User: The target is Suppressor of fused protein (SUFU) from Butyrivibrio.

Target sequence: MRNIIVNNGNIDLSFFENFDGVEDKLSFKLIGIKDNLEYLEDIPYRKFEDLAMVPICMVRNAEIGEGHITIKDSHLDLWGITCDRLWENLIENAAKISRIKMVSMSDFLGEEYINDSEVLQNIIIVSNKEQNYGAGAILYPGVLEKISDKYGKNLYVLPASVHEVLVLPERGDENEAEMLESIVRQVNAGVLSREEFLSDKIYYYEKSAGNLAVCE

Starting nanobody, numbered sequentially along the chain: QVQLQESGGGLVQPGGSLRLSCAASGFTFSRYAMSWVRQAPGEGREWVSSIGASGALKWYADSVKGRFTIARDNVKNTLYLLMDSLKSDDTAVYYCAKRDYFSKRGEYDYWGQGTQVTVSS

Predicted starting complex, target first:
Amino acid sequence: MRNIIVNNGNIDLSFFENFDGVEDKLSFKLIGIKDNLEYLEDIPYRKFEDLAMVPICMVRNAEIGEGHITIKDSHLDLWGITCDRLWENLIENAAKISRIKMVSMSDFLGEEYINDSEVLQNIIIVSNKEQNYGAGAILYPGVLEKISDKYGKNLYVLPASVHEVLVLPERGDENEAEMLESIVRQVNAGVLSREEFLSDKIYYYEKSAGNLAVCE
Amino acid sequence: QVQLQESGGGLVQPGGSLRLSCAASGFTFSRYAMSWVRQAPGEGREWVSSIGASGALKWYADSVKGRFTIARDNVKNTLYLLMDSLKSDDTAVYYCAKRDYFSKRGEYDYWGQGTQVTVSS
């Protein structure tokens, strides 16, 4: 419940008593597996490389805005469903209810501030409207494919935090991957809180295969 | 209640250095890009520098590039501006500003009260 501030009895959560009330609110958040092993012990998560896809139920209310309830193994017991049933349409539903947002350098700064000499000038920031656990959008069906098709290139994906990722069309420079990995490690070491850390790894989307994996 | 409180301004000689801080509260600091904006006497507000929510991306106005460094600490919810090689033209009130990545008008959601920087011999 890290992203929900819930007052005593002011929010009606009766919809959560059975799966029928939860199904159209299902989504997921991304966190790193390694540093969250204890937290993940009672969560029916799915693995993607070094990351966990943590199932959540989205909650929107006029007083609290937007938050979520993390789905635990005990909730599956309450609802009488399997993990497979939970995940059956979860990712599609997450994409449907998501408020995914992308911004390029030119959209953020204005076109007069684009500089050919800057290494990261073609970067796309991917998140959601609330800028809360928006990194998961890279696993929504078709998102990276659409970006890759637009630029006609493979993509690097940099895990800036659990809230945002940076997507860069591949340039083809000899040490490109190593340089990008170094930037990610510097950011993780100097700026982020523990709860915001996602990964020290970078990821590569190969356009021809339609595949996202840890960059090696 | 979003609150941004700047500090660290003061009087400095040309060529000197200052470090500005901005304490943030009332919102999840780590989710938002942050900016420094300044206003000299009799002028409009001028964008100085921005930093992305994670700190991975940093941007500077041409007038300060190479002399100013923006930084953030998401544990302490604090934004910084390290100003080196200060010039008289840098004299201004410096404001900390919160910006949503997805606002396209260049407008800032919230502003601090400002801190005065005066560069004078």

All structures and binding changes here are computational predictions, not observations.

What do G52L, A56W and Y101L do together?

Advisor: They improve predicted binding, and this design becomes the template. In the binder's CDR2, Ala56 only grazes target Leu166 and Val187, whereas Trp56 lies against both, plus Leu158, Ala160, Ile183 and Val184. Leu52 reaches target Ile125, where glycine has no lasting contact. In CDR3, Leu101 keeps tyrosine's packing against target Phe108 and Ile125 but loses its hydrogen bond to Glu164. Added hydrophobic burial probably outweighs that loss, though no single replacement can be credited.

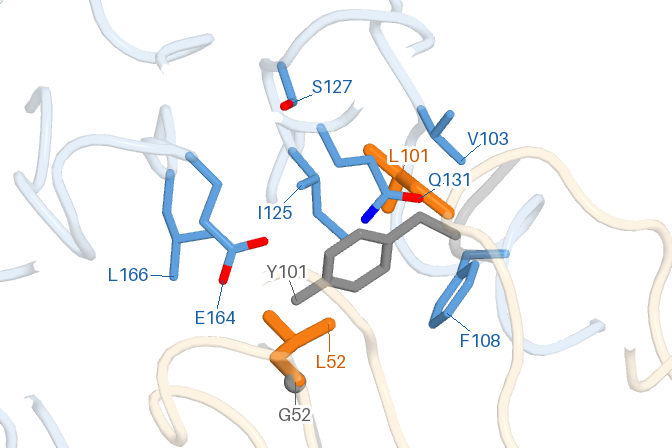
Y101L and G52L near target Phe108, Ile125 and Glu164, with old side chains gray, new ones orange and target residues blue. Here and below, any dashes link polar atoms that lie close in one sampled model; a bond that most other predictions lack is treated as absent in the text.

User: What about L52Y with R99M?

Advisor: The calculation strongly disfavors the pair. In the template, binder Leu52 touches target Ile125, and binder Arg99 hydrogen-bonds to the backbone of target Phe108. Methionine's side chain cannot make that bond, and tyrosine may crowd its site, but there is no reliable model of the new complex to check.

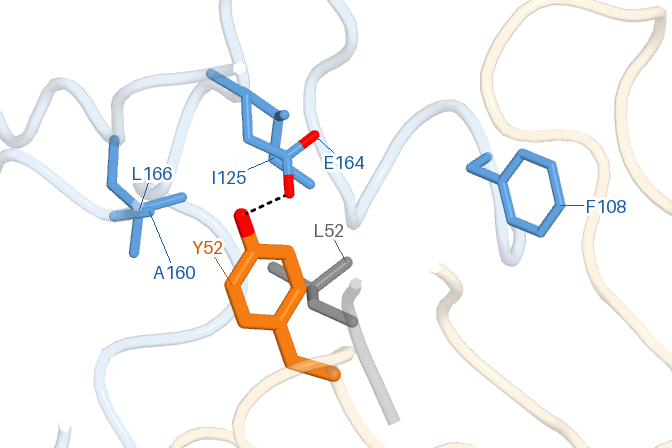
L52Y beside target Phe108, Ile125 and Glu164.

User: And R31Q with F102Q?

Advisor: This is a better predicted binder, so both replacements carry forward. In CDR1, Gln31 keeps arginine's packing against target Gln131, Asn132 and His163, trading a hydrogen bond to Asn132 for one to the Glu130 backbone. Binder Gln102 retains phenylalanine's contact with target Lys101 but not Lys129, and binder Asp100 gains a salt bridge to that same Lys101. Neutral polar side chains may suit this polar edge, although their separate effects are unknown.

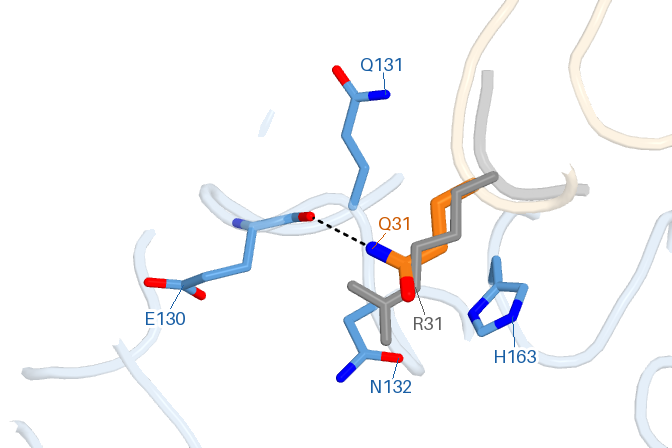
R31Q with target Glu130, Gln131, Asn132 and His163.

User: How do L57Y and W59Y fare?

Advisor: Predicted binding is reduced, and the template stands. Binder Trp59 spans target Met105, Phe108 and Leu109, while the smaller Tyr59 reaches only Leu109. Binder Tyr57 exchanges leucine's contacts with target Ile123 and Leu166 for Met105, Leu109 and Leu120. The two tyrosines may cover this nonpolar surface less well.

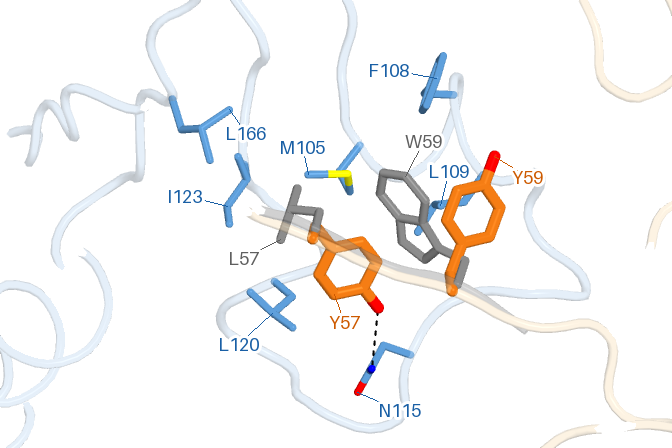
W59Y and L57Y near target Met105, Phe108, Leu109 and Leu120.

User: What does F29I do?

Advisor: The modelled interface improves greatly, making this the new template. Neither phenylalanine nor isoleucine at this CDR1 position holds a contact with the target. Elsewhere, binder Gln31 and Tyr32 gain contacts with target Gln131, binder Leu52 trades target Ile125 for Met105, and binder Trp56 and Leu57 lose some packing. The loop may settle differently, but these contacts do not explain so large a gain.

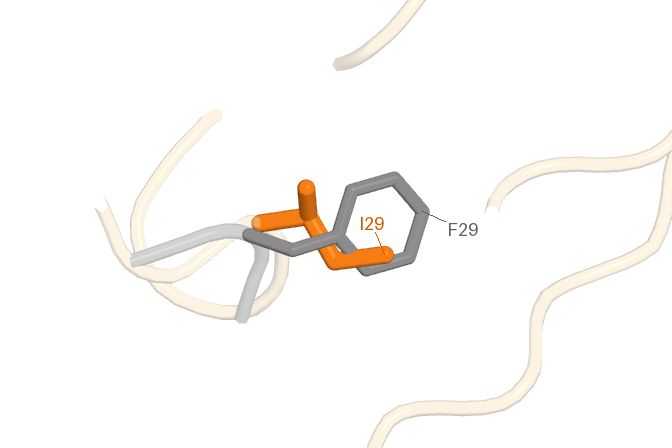
F29I in the binder, with no target residue close enough to draw.

User: What happens with R99M alone?

Advisor: It gives a much poorer predicted binder. Binder Met99 still rests against target Phe108 but lacks arginine's hydrogen bond to that residue's backbone. This suggests that the bond is an important CDR3 anchor, which packing alone cannot replace.

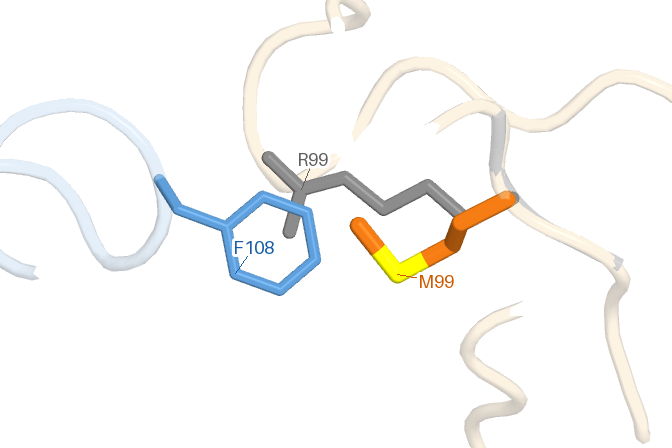
R99M beside target Phe108.

User: How about L52H, A53Q and D100W?

Advisor: That combination is computed to be highly unfavorable, and the nanobody cannot be placed with confidence. In the template, Leu52 meets target Met105 and Phe108, Ala53 brushes target Glu164, and Asp100 pairs with target Lys101. Added polarity at 52, bulk at 53 or the missing charge at 100 could each contribute.

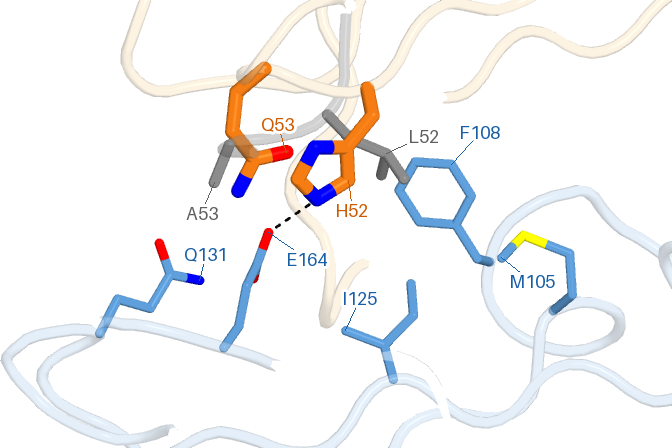
L52H and A53Q near target Met105, Phe108 and Glu164.

User: What is the effect of S54A?

Advisor: The modelled interface deteriorates. Binder Ser54 touches target Ala160 and hydrogen-bonds to Glu164 through both side chain and backbone. Alanine keeps only the Ala160 contact, so the hydroxyl probably helps hold CDR2 against the target's carboxylate.

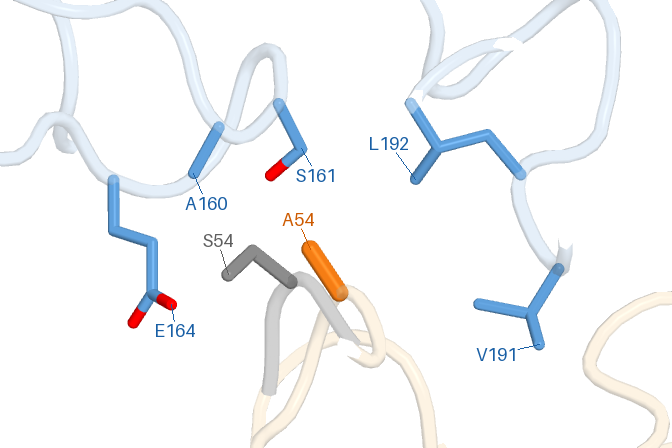
S54A beside target Ala160, Ser161 and Glu164.

User: And L52Y paired with L101D?

Advisor: Predicted binding is sharply reduced. Binder Leu101 nestles against target Lys101, Val103, Phe108 and Ile125, while aspartate makes only a salt bridge to the lysine. Binder Tyr52 leaves target Met105 for Ile125 and a hydrogen bond to Ser127. The nanobody shifts, and its Ser30 loses target Glu196. The new polar bonds apparently cannot repay the lost contacts.

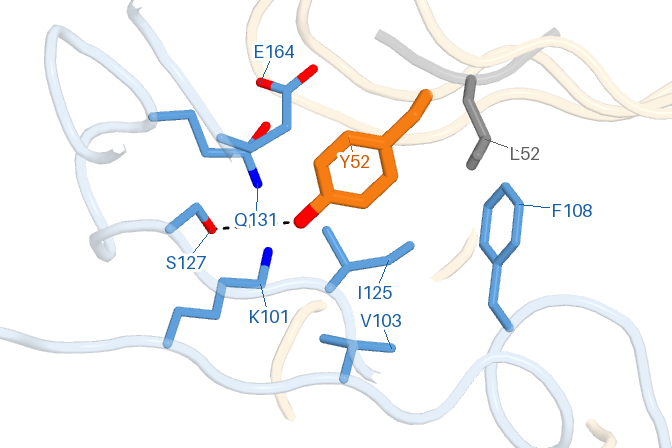
L52Y near target Phe108, Ile125 and Ser127.

User: What comes of Q31R, W56F and L101R?

Advisor: This design is heavily disfavored by the calculation. Binder Arg31 and Phe56 keep most of their predecessors' contacts. Binder Arg101 retains much of leucine's packing and adds a salt bridge to target Glu164, while binder Asp100 loses its bridge to target Lys101. Placing a charge among target Val103, Phe108 and Ile125 may be costly, but that replacement is not tested alone.

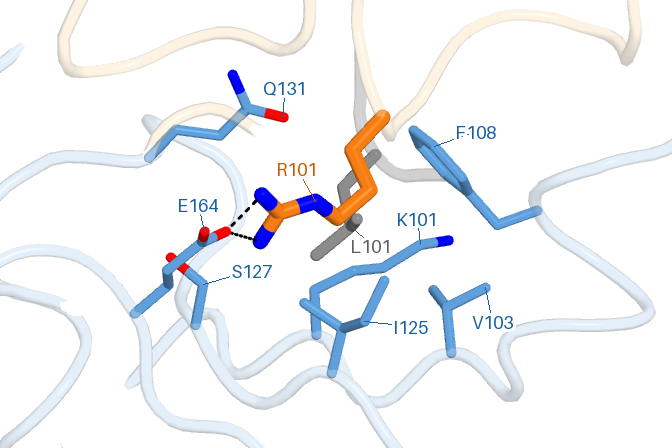
L101R among target Lys101, Val103, Phe108, Ile125 and Glu164.

User: How does W56V compare with the template?

Advisor: It is a poorer predicted binder. Valine still touches target Ala160, Leu166 and Val187, but falls short of Leu158 and Ile183, which tryptophan reaches. This hydrophobic patch seems to reward size as well as nonpolar character.

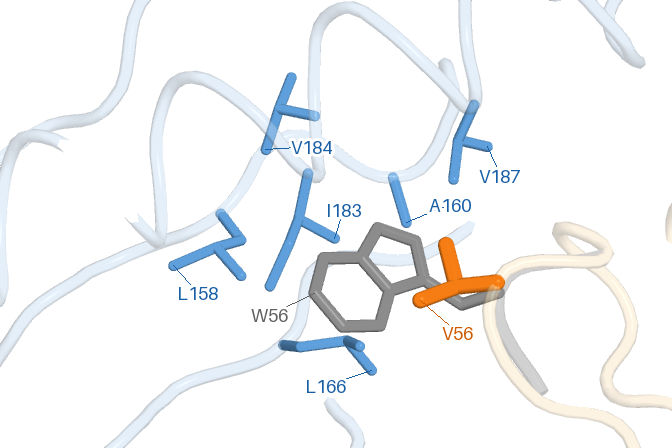
W56V facing target Leu158, Leu166, Ile183 and Val187.

User: What about A53N with S54K?

Advisor: Together they are computed to be very unfavorable, with no dependable bound arrangement. The template's small Ala53 and Ser54 sit by target Glu164. Lysine might seem a natural partner for glutamate, but the larger side chains may not fit where serine makes its hydrogen bonds.

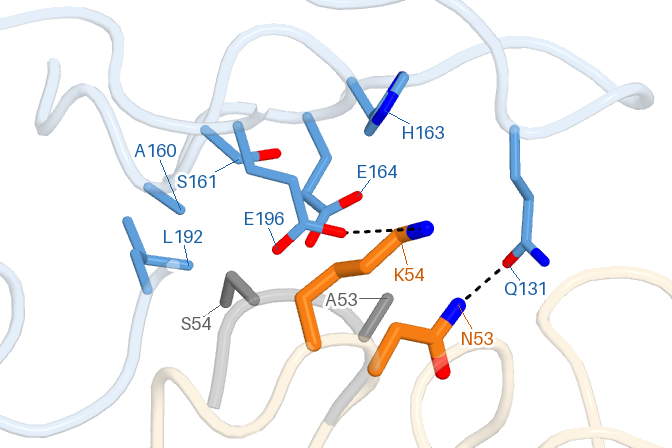
S54K and A53N near target Ala160, His163 and Glu164.

User: And Y32D with L101I?

Advisor: The modelled interface deteriorates markedly. Binder Asp32 swaps tyrosine's packing against target Gln131 for a hydrogen bond. Binder Ile101 keeps most of leucine's contacts but loses target Val103, and binder Trp59 loses target Tyr113. The new charge or the altered branching may matter, though these modest contact changes do not fully explain the drop.

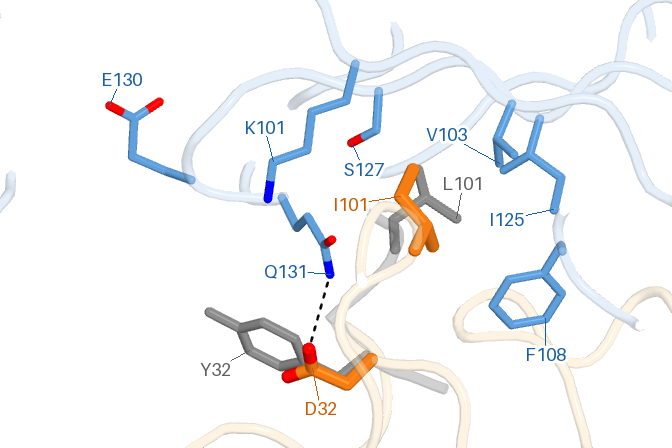
L101I and Y32D near target Val103, Phe108 and Gln131.

User: What do L52K, S54A and R105M give?

Advisor: They give a far poorer predicted binder, whose position on the target is uncertain. Lysine brings charge where binder Leu52 meets target Met105 and Phe108, and methionine cannot keep binder Arg105's salt bridge to target Glu112. S54A is already disfavored alone, and either of the others may deepen the loss.

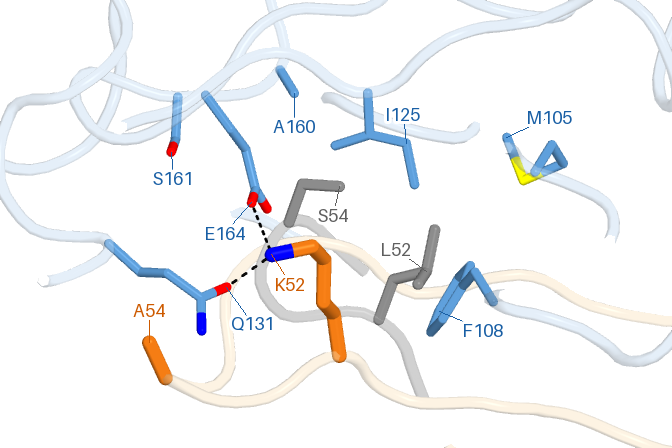
L52K and S54A near target Met105, Phe108 and Glu164.

User: How does S54F fare?

Advisor: Predicted binding is greatly reduced, and no trustworthy model of the complex emerges. Like alanine, phenylalanine lacks the hydroxyl that binder Ser54 offers target Glu164. Its heavier penalty suggests that the ring also crowds the site.

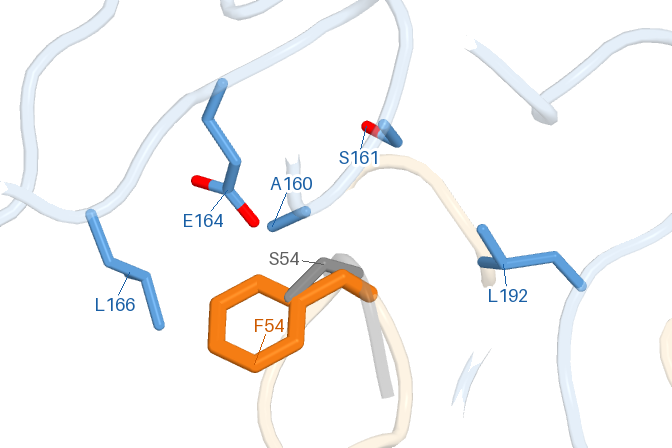
S54F beside target Ala160, Ser161 and Glu164.

User: Which design is best overall, and what does this target want?

Advisor: The best carries F29I, R31Q, G52L, A56W, Y101L and F102Q, and is a far better predicted binder than the starting nanobody, with a confidently modelled interface.

Its sequence is: QVQLQESGGGLVQPGGSLRLSCAASGFTISQYAMSWVRQAPGEGREWVSSILASGWLKWYADSVKGRFTIARDNVKNTLYLLMDSLKSDDTAVYYCAKRDLQSKRGEYDYWGQGTQVTVSS

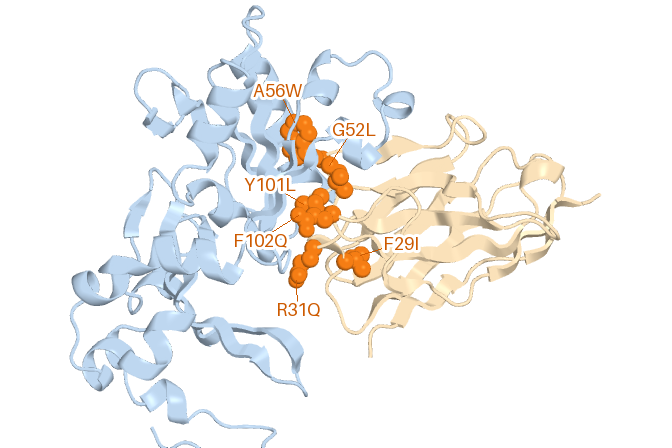
The whole final complex, with the target pale blue, the binder pale orange and side chains that differ from the start as orange spheres.

The predictions favor hydrophobic packing held by specific polar anchors. Single replacements give the clearest support: a large Trp56 for the target patch around Leu158 and Ile183, a small hydroxyl-bearing Ser54 for target Glu164, Arg99 for the backbone of target Phe108, and Ile29, which seems to act indirectly.

Combined replacements suggest keeping binder Leu52, Leu57, Trp59 and Leu101 on the nonpolar surface around target Phe108 and Leu109. At the edges they point to glutamine at binder positions 31 and 102, tyrosine at 32, and salt bridges from Asp100 and Arg105 to target Lys101 and Glu112.

The calculation disfavors shrinking binder position 56 to valine, removing the hydroxyl or adding bulk at 54, and methionine at 99. Designs with polar or charged side chains at 52, or a charge at 101, are also disfavored, even when they gain a hydrogen bond or salt bridge.